# Tuning a helical minibinder against a bacterial URO-D domain protein

The starting design is a 91-residue minibinder that rests its first and third helices on a bacterial protein containing a uroporphyrinogen decarboxylase (URO-D) domain. Every structure and outcome here is computed, with no measured affinity behind it.

Target sequence: MAVTETQTALERVKTVLAHGIPDRVPLNFFAGWNPEVRAKVENRFGSVAAFSEMLHIDIFTGVVPNFPWTKSAKNTIDLNELYRAPLINPLSDEIVETSADAELFLTVREAVEQYSGKKAVLAHVWGVFELVQFQLGMEEILVNLALEKEKLGRLFMRLAEWSARTVEKAVEAGVDGIELSDDWGQNNVLLFNPKDWWNLIFPAEKLIVEAAKSANLPILLHSDGDITQVLDGIVEMGVDALHPVQESAGMDLKLMKEKYGDKLSIMGGLDTAEALPFKNENEIRKEVERVLGILKPGGGYIFSGSHMIQDDARLEVVEAAYKQAYEMGFYDLDRSKKQEKR

Starting binder: DKFEKLIEEIKEKFDKIIKLLRKLAEKVGKSNKEKGKKIEEFIDLFKELYKKYKKKFKEAEKNGKNIKKIIKKLKRQMRFKFIKFLRFLFN

Folding the sequences together gives this model.
């Protein structure tokens, strides 16, 4: 019996985010493009869009800017300079306001116009820890978690209200789902005490997740590092899928499937830090085969890089990885259902 | 010249972290002398880490080696040790 595509990209992605078994594993590029890689792709294929079509990419993600402060400051600063921007310090008693400015959502609206009906269109929105970390830096926010918990908690809730409003605006723009980004881990360790995550991060992030759920949209969480200690809270929060679940950071793929697979779908599998830069085409095909052997059974899986593909990756190795994932990604729904249920 | 800017940037990050740790030591040490002492000990270890890499920067400059890899490794180690120490201290 021949195995072929029977779903649109949108149907395929929605099936996975509902923890189901699609016609094939959806494919995605996470984040934007490193300029050198983009130039190589454009030189060889004419455009990033053409490359994405050749590799059967199912998702396009429009990004909400991560600058929640006054609108006037935004007009003088581009996103690439965010970390250097002069900003209202949220710990200085200045008022922090959310923005629902139409200009902030132009990119999301354009993504819906271009790709609706062709791909699943997500809006990338920002979580509260990462929004503050962009402004203060990692070390300063972590010290303030020790010294100023109440002030940070109040700021987190205000930023959560802002971010929830960006979810509402993305819903109005017609997106198919939400990608929430907030990095809580590092290699083999959570960035902060799990008690602080439960007391300060969880209530704020849950408010954002609930905005997506009340609009009946799936929500995927991107959170780097080893976040094993808070997986139960991520489930309780109502998140539908997790990215990147990176083995080299300390995440256990088999444990994730066994313990959480019926409640959390997984996006990831192509390690951009420890696999893609160092493996040749044959080695990367075997790595993709290994990961799909763990994550594909039972559905609930989207193949994606763990981060942006960087200039330390060779384009032909990226192609080999995605072609392998496509070729191995098909489900024989009658056979797959019988095999996996057993 | 280009590498001198990279070295200055990592030195500024190191100095900022030391300043934060001293502030933490003062505030925590008022109510918990043992934790205050542990923070001061970590500051010393953190300075030793930077000193080790400062020697590597000078060697790389003389030999024309890729200083960007060495700086990247130092950034990673500073971040990891800082986070691990805070987790230990406030467990």
């Amino acid at each position: 019996m021949a195995v072929t595509e029977t779903q649109t990209a949108l149907e395929r992605v929605k099936t996975v985010l509902a923890h189901g078994i699609p016609d094939r594993v959806p494919l995605n590029f996470f984040a934007g493009w490193n300029p050198e890689v983009r130039a190589k792709v454009e030189n060889r294929f004419g455009s990033v869009a053409a490359f994405s079509e050749m590799l059967h990419i199912d998702i396009f993600t429009g990004v909400v800017p991560n600058f929640p402060w006054t609108k006037s400051a935004k007009n003088t600063i581009d996103l690439n300079e965010l970390y250097r921007a002069p900003l209202i310090n949220p710990l200085s008693d200045e008022i922090v306001e959310t923005s629902a400015d139409a200009e902030l959502f132009l990119t999301v609206r354009e993504a819906v116009e271009q790709y609706s009906g062709k791909k699943a269109v997500l809006a990338h929105v920002w979580g509260v820890f990462e929004l503050v970390q962009f402004q203060l830096g990692m070390e300063e926010i972590l010290v303030n978690l020790a010294l100023e918990k109440e002030k940070l908690g109040r700021l987190f809730m205000r930023l959560a209200e802002w971010s929830a409003r960006t979810v509402e605006k993305a819903v109005e723009a017609g997106v198919d789902g939400i990608e929430l980004s907030d990095d809580w881990g590092q290699n083999n360790v959570l960035l902060f005490n799990p008690k602080d995550w439960w007391n300060l991060i969880f209530p704020a992030e849950k408010l954002i997740v609930e905005a997506a759920k009340s609009a009946n949209l799936p929500i995927l969480l991107h959170s780097d590092g080893d976040i094993t200690q808070v997986l139960d809270g991520i489930v309780e929060m109502g998140v539908d899928a997790l990215h990147p679940v990176q083995e080299s950071a300390g995440m256990d793929l088999k444990l994730m499937k066994e313990k959480y697979g019926d409640k959390l779908s997984i996006m990831g599998g192509l390690d951009t830090a420890e696999a893609l830069p160092f493996k040749n085409e044959n080695e990367i095909r075997k790595e993709v085969e290994r990961v799909l052997g763990i994550l594909k059974p039972g559905g609930g899986y989207i193949f994606s890089g763990s981060h942006m593909i960087q200039d330390d990756a060779r384009l032909e190795v990226v192609e080999a990885a995605y072609k392998q994932a496509y070729e191995m990604g098909f489900y024989d729904l009658d056979r797959s259902k019988k095999q996996e249920k057993r | 010249d280009k590498f001198e800017k990279l070295i200055e940037e990592i030195k500024e990050k190191f100095d900022k972290i030391i300043k934060l740790l001293r502030k933490l030591a003062e505030k925590v040490g008022k109510s918990n002398k043992e934790k205050g002492k542990k923070i001061e000990e970590f500051i010393d270890l953190f300075k030793e880490l930077y000193k080790k890499y400062k020697k590597k920067f000078k060697e790389a400059e003389k030999n024309g080696k890729n200083i960007k890899k060495i700086i990247k490794k130092l950034k990673r180690q500073m971040r990891f040790k800082f986070i691990k120490f805070l987790r230990f201290l406030f467990n």

Along helix 1, the binder's Lys13 and Lys16 form salt bridges with the target's Glu139 and Glu140, respectively. Ile17 and Leu20 lie against this acidic patch, while Leu24 and Lys27 meet the target's Leu147.

Helix 3 spans the same target helix and a nearby loop. The binder's Phe82, Leu86 and Phe90 cover the stretch from Glu139 through Leu142 to Ala146, while its Arg79, Ile83, Arg87 and Asn91 engage the loop from Gln186 to Asn193.

Each variant makes one replacement in the working design, the best sequence up to that point, and is compared with it.

## L20P

L20P, in helix 1, is predicted to bind far worse. The binder's Leu20 lies against the target's Glu139 and Glu140, but with proline the complex has no reliable pose. Proline lacks a backbone amide hydrogen and tends to kink helices, so the damage may extend beyond the lost packing. Leucine stays.

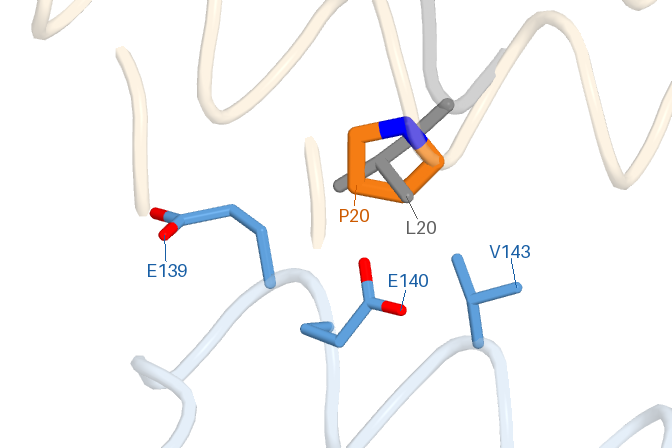
L20P near the target's Glu139, Glu140 and Val143, with the old side chain in gray, the new one in orange and target residues in blue. Dashes in these pictures mark polar contacts in a single prediction; only those that persist from model to model count as bonds in the text.

## R79Y

R79Y, in helix 3, ranks better and enters the working design. Where arginine leans on the target's Gln186, tyrosine settles against Met138 and Glu139 and hydrogen-bonds to the latter. A ring tipped with a hydroxyl plausibly suits this mix of nonpolar surface and carboxylate.

Other binder residues gain contacts too: Lys16 pairs with Glu139, Leu20 reaches Val143, and Arg87 hydrogen-bonds to Gln229. Some of the benefit may come from these adjustments.

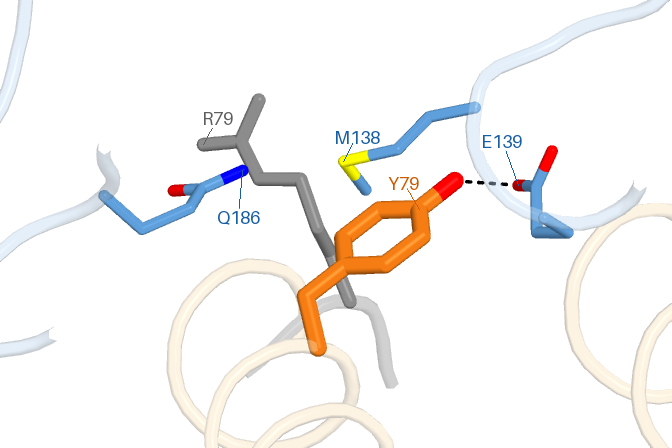
R79Y with the target's Met138, Glu139 and Gln186.

## R87T

With R87T, also in helix 3, the design ranks far worse. The binder's Arg87 hydrogen-bonds to the target's Leu190 backbone and to Gln229, and lies against Phe192 and Asn193. The much shorter threonine makes no lasting contact.

The binder's Lys23 also loses Leu147, Ile83 loses Val189, and Phe90 gives up a backbone hydrogen bond to Asn193. This suggests that arginine, which is retained, helps seat the whole binder.

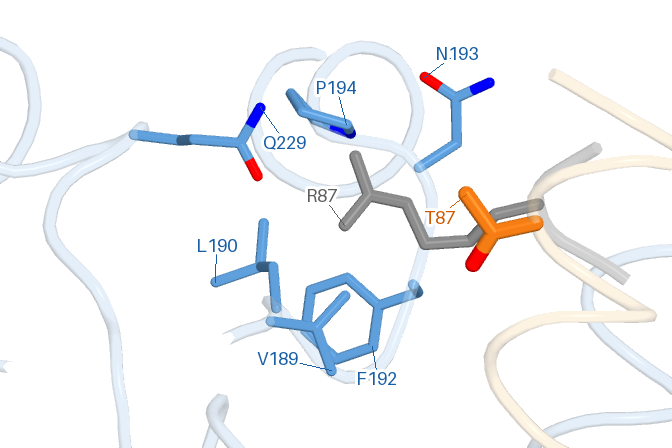
R87T beside the target's Val189, Leu190, Phe192, Asn193, Pro194 and Gln229.

## L24G

L24G is computed to be highly unfavorable. From helix 1, the binder's Leu24 covers the target's Val143 and Leu147, whereas glycine only grazes Leu147. Lys23 and Lys27 of the binder also leave Leu147, and Tyr79 leaves Met138, although Lys16 gains packing against Glu139 and Phe90 against Leu147.

Removing the side chain probably uncovers a hydrophobic patch, and glycine's flexibility may weaken the helix. The replacement is dropped.

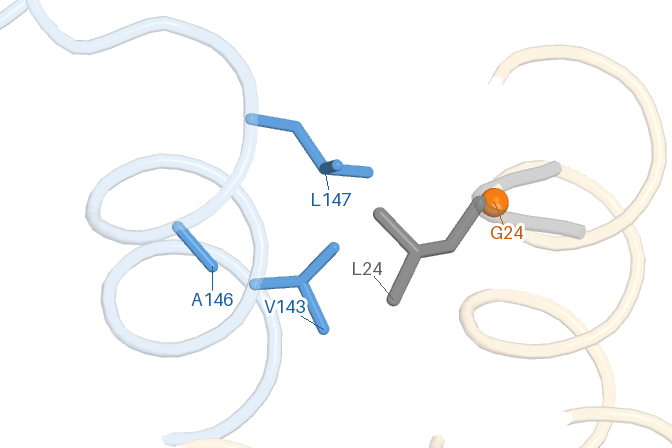
L24G opposite the target's Val143, Ala146 and Leu147.

## F90W

F90W, at the end of helix 3, is predicted to destabilize the complex substantially. The binder's Phe90 rests on the target's Ala146 and makes a backbone hydrogen bond to Asn193. Tryptophan loses both and lies against Phe192 and Asn193, while the binder's Tyr79 stops packing against Glu139.

The larger ring may not fit the spot beside Ala146, and its new contacts apparently do not compensate. Phenylalanine remains.

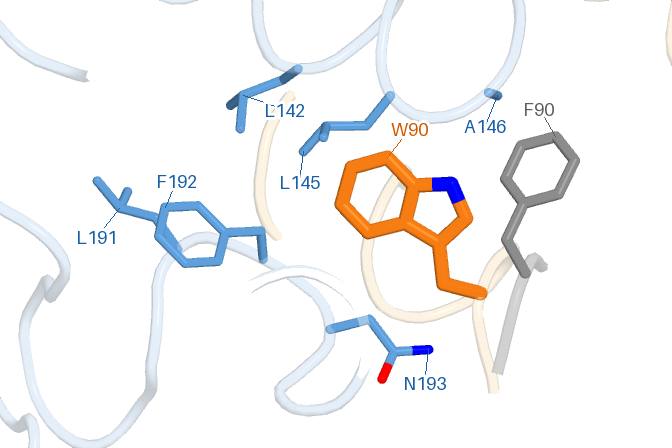
F90W among the target's Leu142, Leu145, Ala146, Leu191, Phe192 and Asn193.

## K69R

K69R is predicted to bind better. Early in helix 3, the binder's Lys69 only brushes the target's Phe278. Arginine packs against that ring and forms a salt bridge with Glu274.

Both side chains are positive, so reach and shape are the likely difference: arginine's flat guanidinium group is well suited to both carboxylates and aromatic rings. The working design now carries R79Y and K69R.

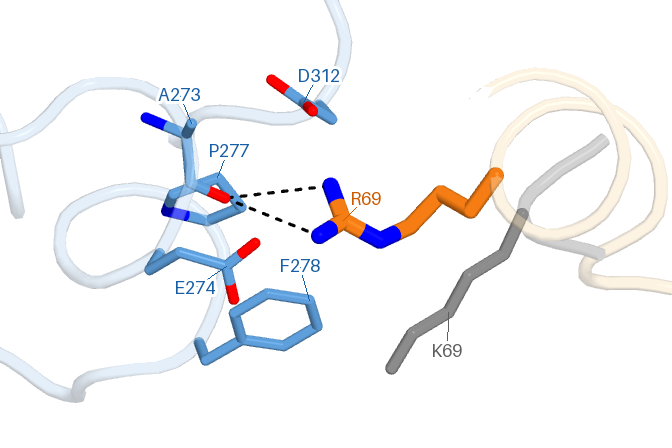
K69R near the target's Ala273, Glu274, Pro277, Phe278 and Asp312.

## R87I

R87I ranks far worse. Isoleucine preserves the contact with the target's Phe192 but cannot make arginine's hydrogen bonds to the Leu190 backbone and Gln229. Together with the threonine result, this suggests that the position needs long-reaching hydrogen-bond donors, and that packing alone is insufficient. Arg87 stays.

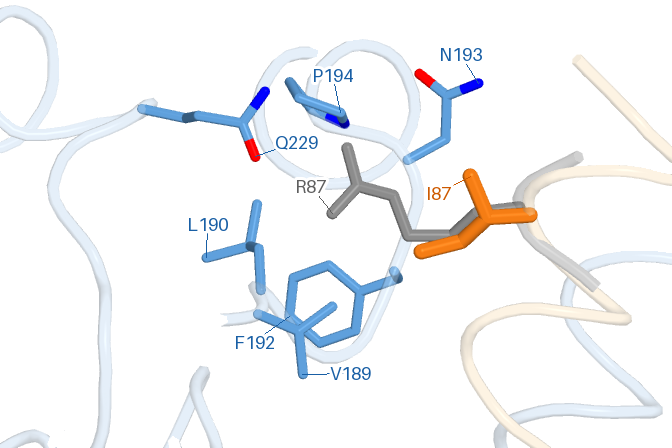
R87I with the target's Val189, Leu190, Phe192, Asn193, Pro194 and Gln229.

## K72R

K72R leaves the ranking about the same. The binder's Lys72, in helix 3, has no consistent target partner, and arginine merely skims Asp312. Elsewhere, the binder's Arg87 picks up contact with Asn193.

Unlike at position 69, this lysine-to-arginine swap creates no salt bridge, which may be why it brings no clear gain. It is not carried forward.

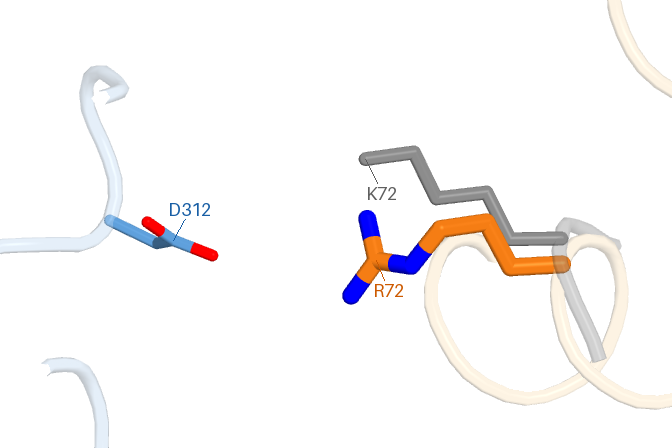
K72R and the target's Asp312.

## K13R

K13R is computed to be roughly neutral. Either side chain forms a salt bridge from helix 1 to the target's Glu139, although with arginine the binder's Lys16 loses its own bridge to that glutamate. Both positive residues seem to serve here, and the working design keeps lysine.

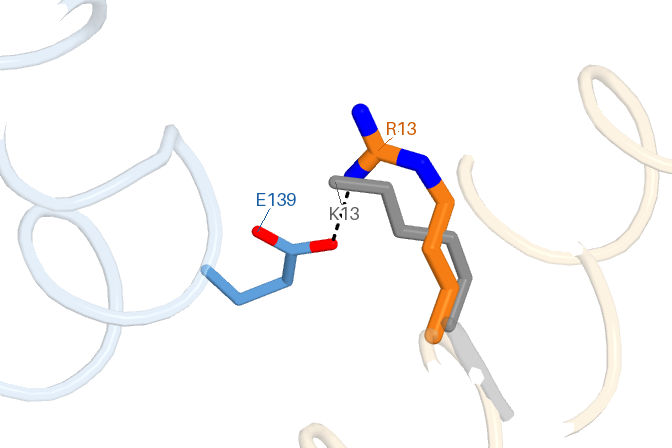
K13R facing the target's Glu139.

## V28L

The helix 1 replacement V28L ranks worse. The binder's Val28 makes glancing contact with the target's Leu147, and leucine, though larger, has no stable partner. The binder's Lys27 gains a salt bridge with Glu148. These small changes do not explain the decline, and valine is kept.

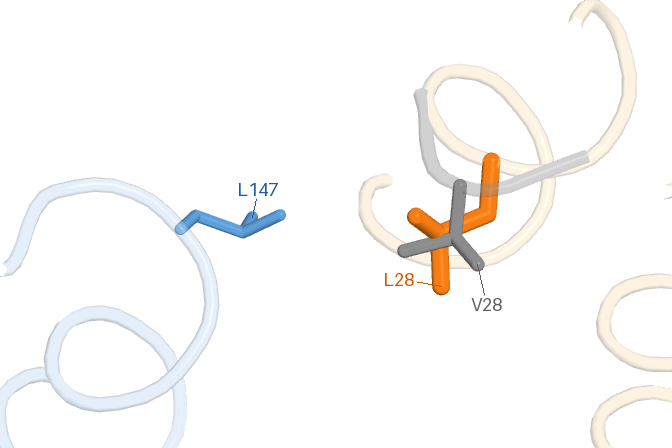
V28L next to the target's Leu147.

## F82E

F82E is predicted to destabilize the complex severely. The binder's Phe82 sits in helix 3 against the target's Glu139, Leu142 and Val143, and with glutamate no dependable pose emerges.

The replacement removes a broad nonpolar surface and would put a negative charge beside hydrophobic residues and another carboxylate. Either could account for the result. Phe82 remains.

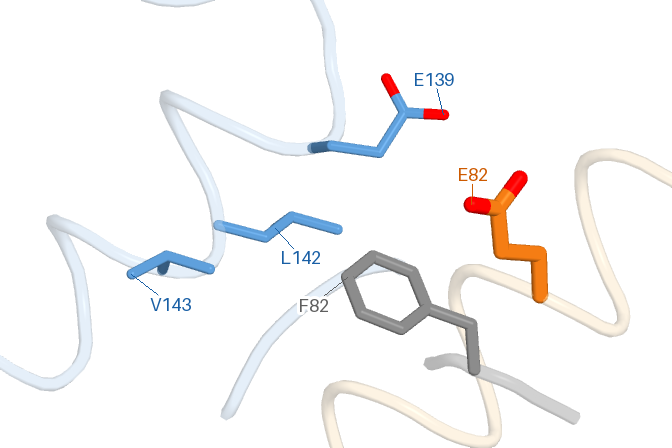
F82E against the target's Glu139, Leu142 and Val143.

## R69E

Reversing the charge with R69E is computed to be unfavorable. The salt bridge to the target's Glu274 and the packing against Phe278 both disappear, leaving glutamate without a regular partner, although the binder's Arg87 gains contact with Asn193.

Glutamate is shorter and would be expected to repel Glu274. Arginine outranks both alternatives tried here and stays.

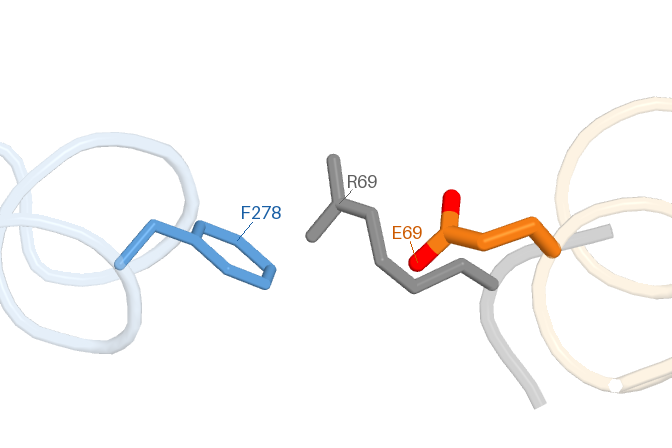
R69E near the target's Phe278, with the old binder laid onto the new pose.

## L24Y

L24Y is predicted to bind much worse. Tyrosine still meets the target's Leu147 but loses Val143. The binder's Lys27 trades its contact with Leu147 for a salt bridge to Glu148, and Arg87 loses its hydrogen bond to Gln229.

Both glycine and tyrosine give up Val143, suggesting that leucine has the right size and shape to span the two target residues. It is retained.

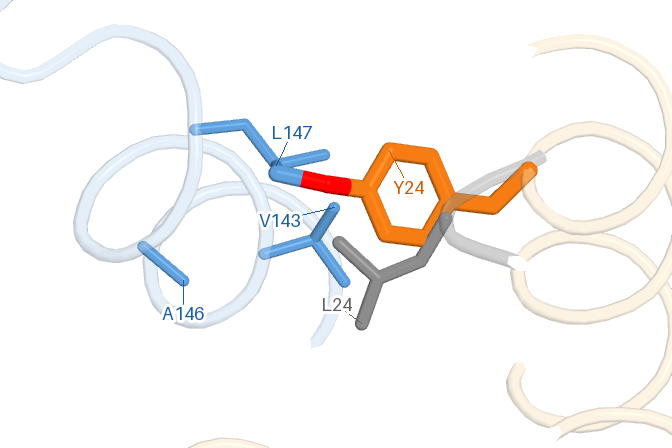
L24Y with the target's Val143, Ala146 and Leu147.

## K84F

K84F, in helix 3, ranks far worse. The binder's Lys84 has only marginal contact with the target's Val189, and phenylalanine makes no persistent contact at all. So small a change in contacts does not account for so large a drop. Lysine stays.

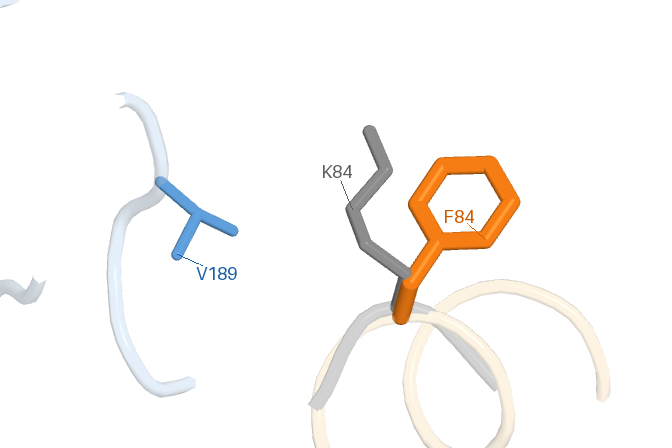
K84F beside the target's Val189.

## The final design

The best design combines R79Y and K69R. It ranks far better than the start, and its interface is predicted with confidence.

Final binder: DKFEKLIEEIKEKFDKIIKLLRKLAEKVGKSNKEKGKKIEEFIDLFKELYKKYKKKFKEAEKNGKNIKRIIKKLKRQMYFKFIKFLRFLFN

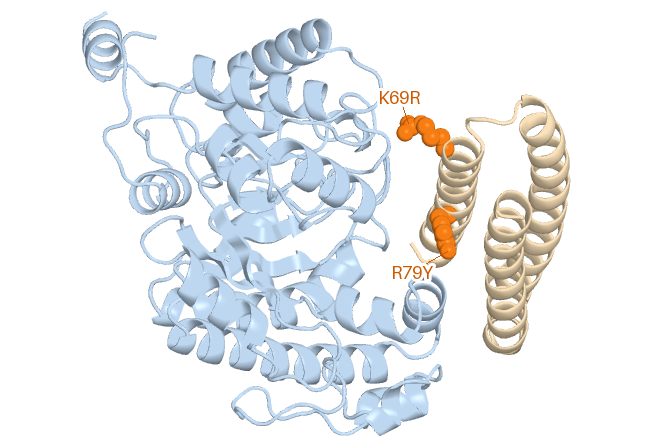
The whole final complex, with the target in pale blue, the binder in pale orange and the side chains that differ from the start as orange spheres.

## What this target wants from a binder

The predictions favor well-fitted hydrophobic side chains along the target helix from Glu139 to Leu147, carried by the binder's Leu20, Leu24, Phe82 and Phe90. Ile17 and Leu86 also touch this helix, and Phe80 and Ile83 meet the nearby loop, though none of these was varied.

Around that core, they favor specific polar partners: Arg87 for the target's Leu190 backbone and Gln229, Tyr79 for Met138 and Glu139, and Arg69 for Glu274 and Phe278. At binder position 13, lysine and arginine pair with Glu139 about equally well.

They disfavor proline at binder position 20, glycine at 24, glutamate at 69 or 82, and short side chains without arginine's hydrogen bonds at 87. Extra bulk at 24, 28, 84 and 90 also ranks worse, so the modelled interface appears to reward a close fit over a larger side chain.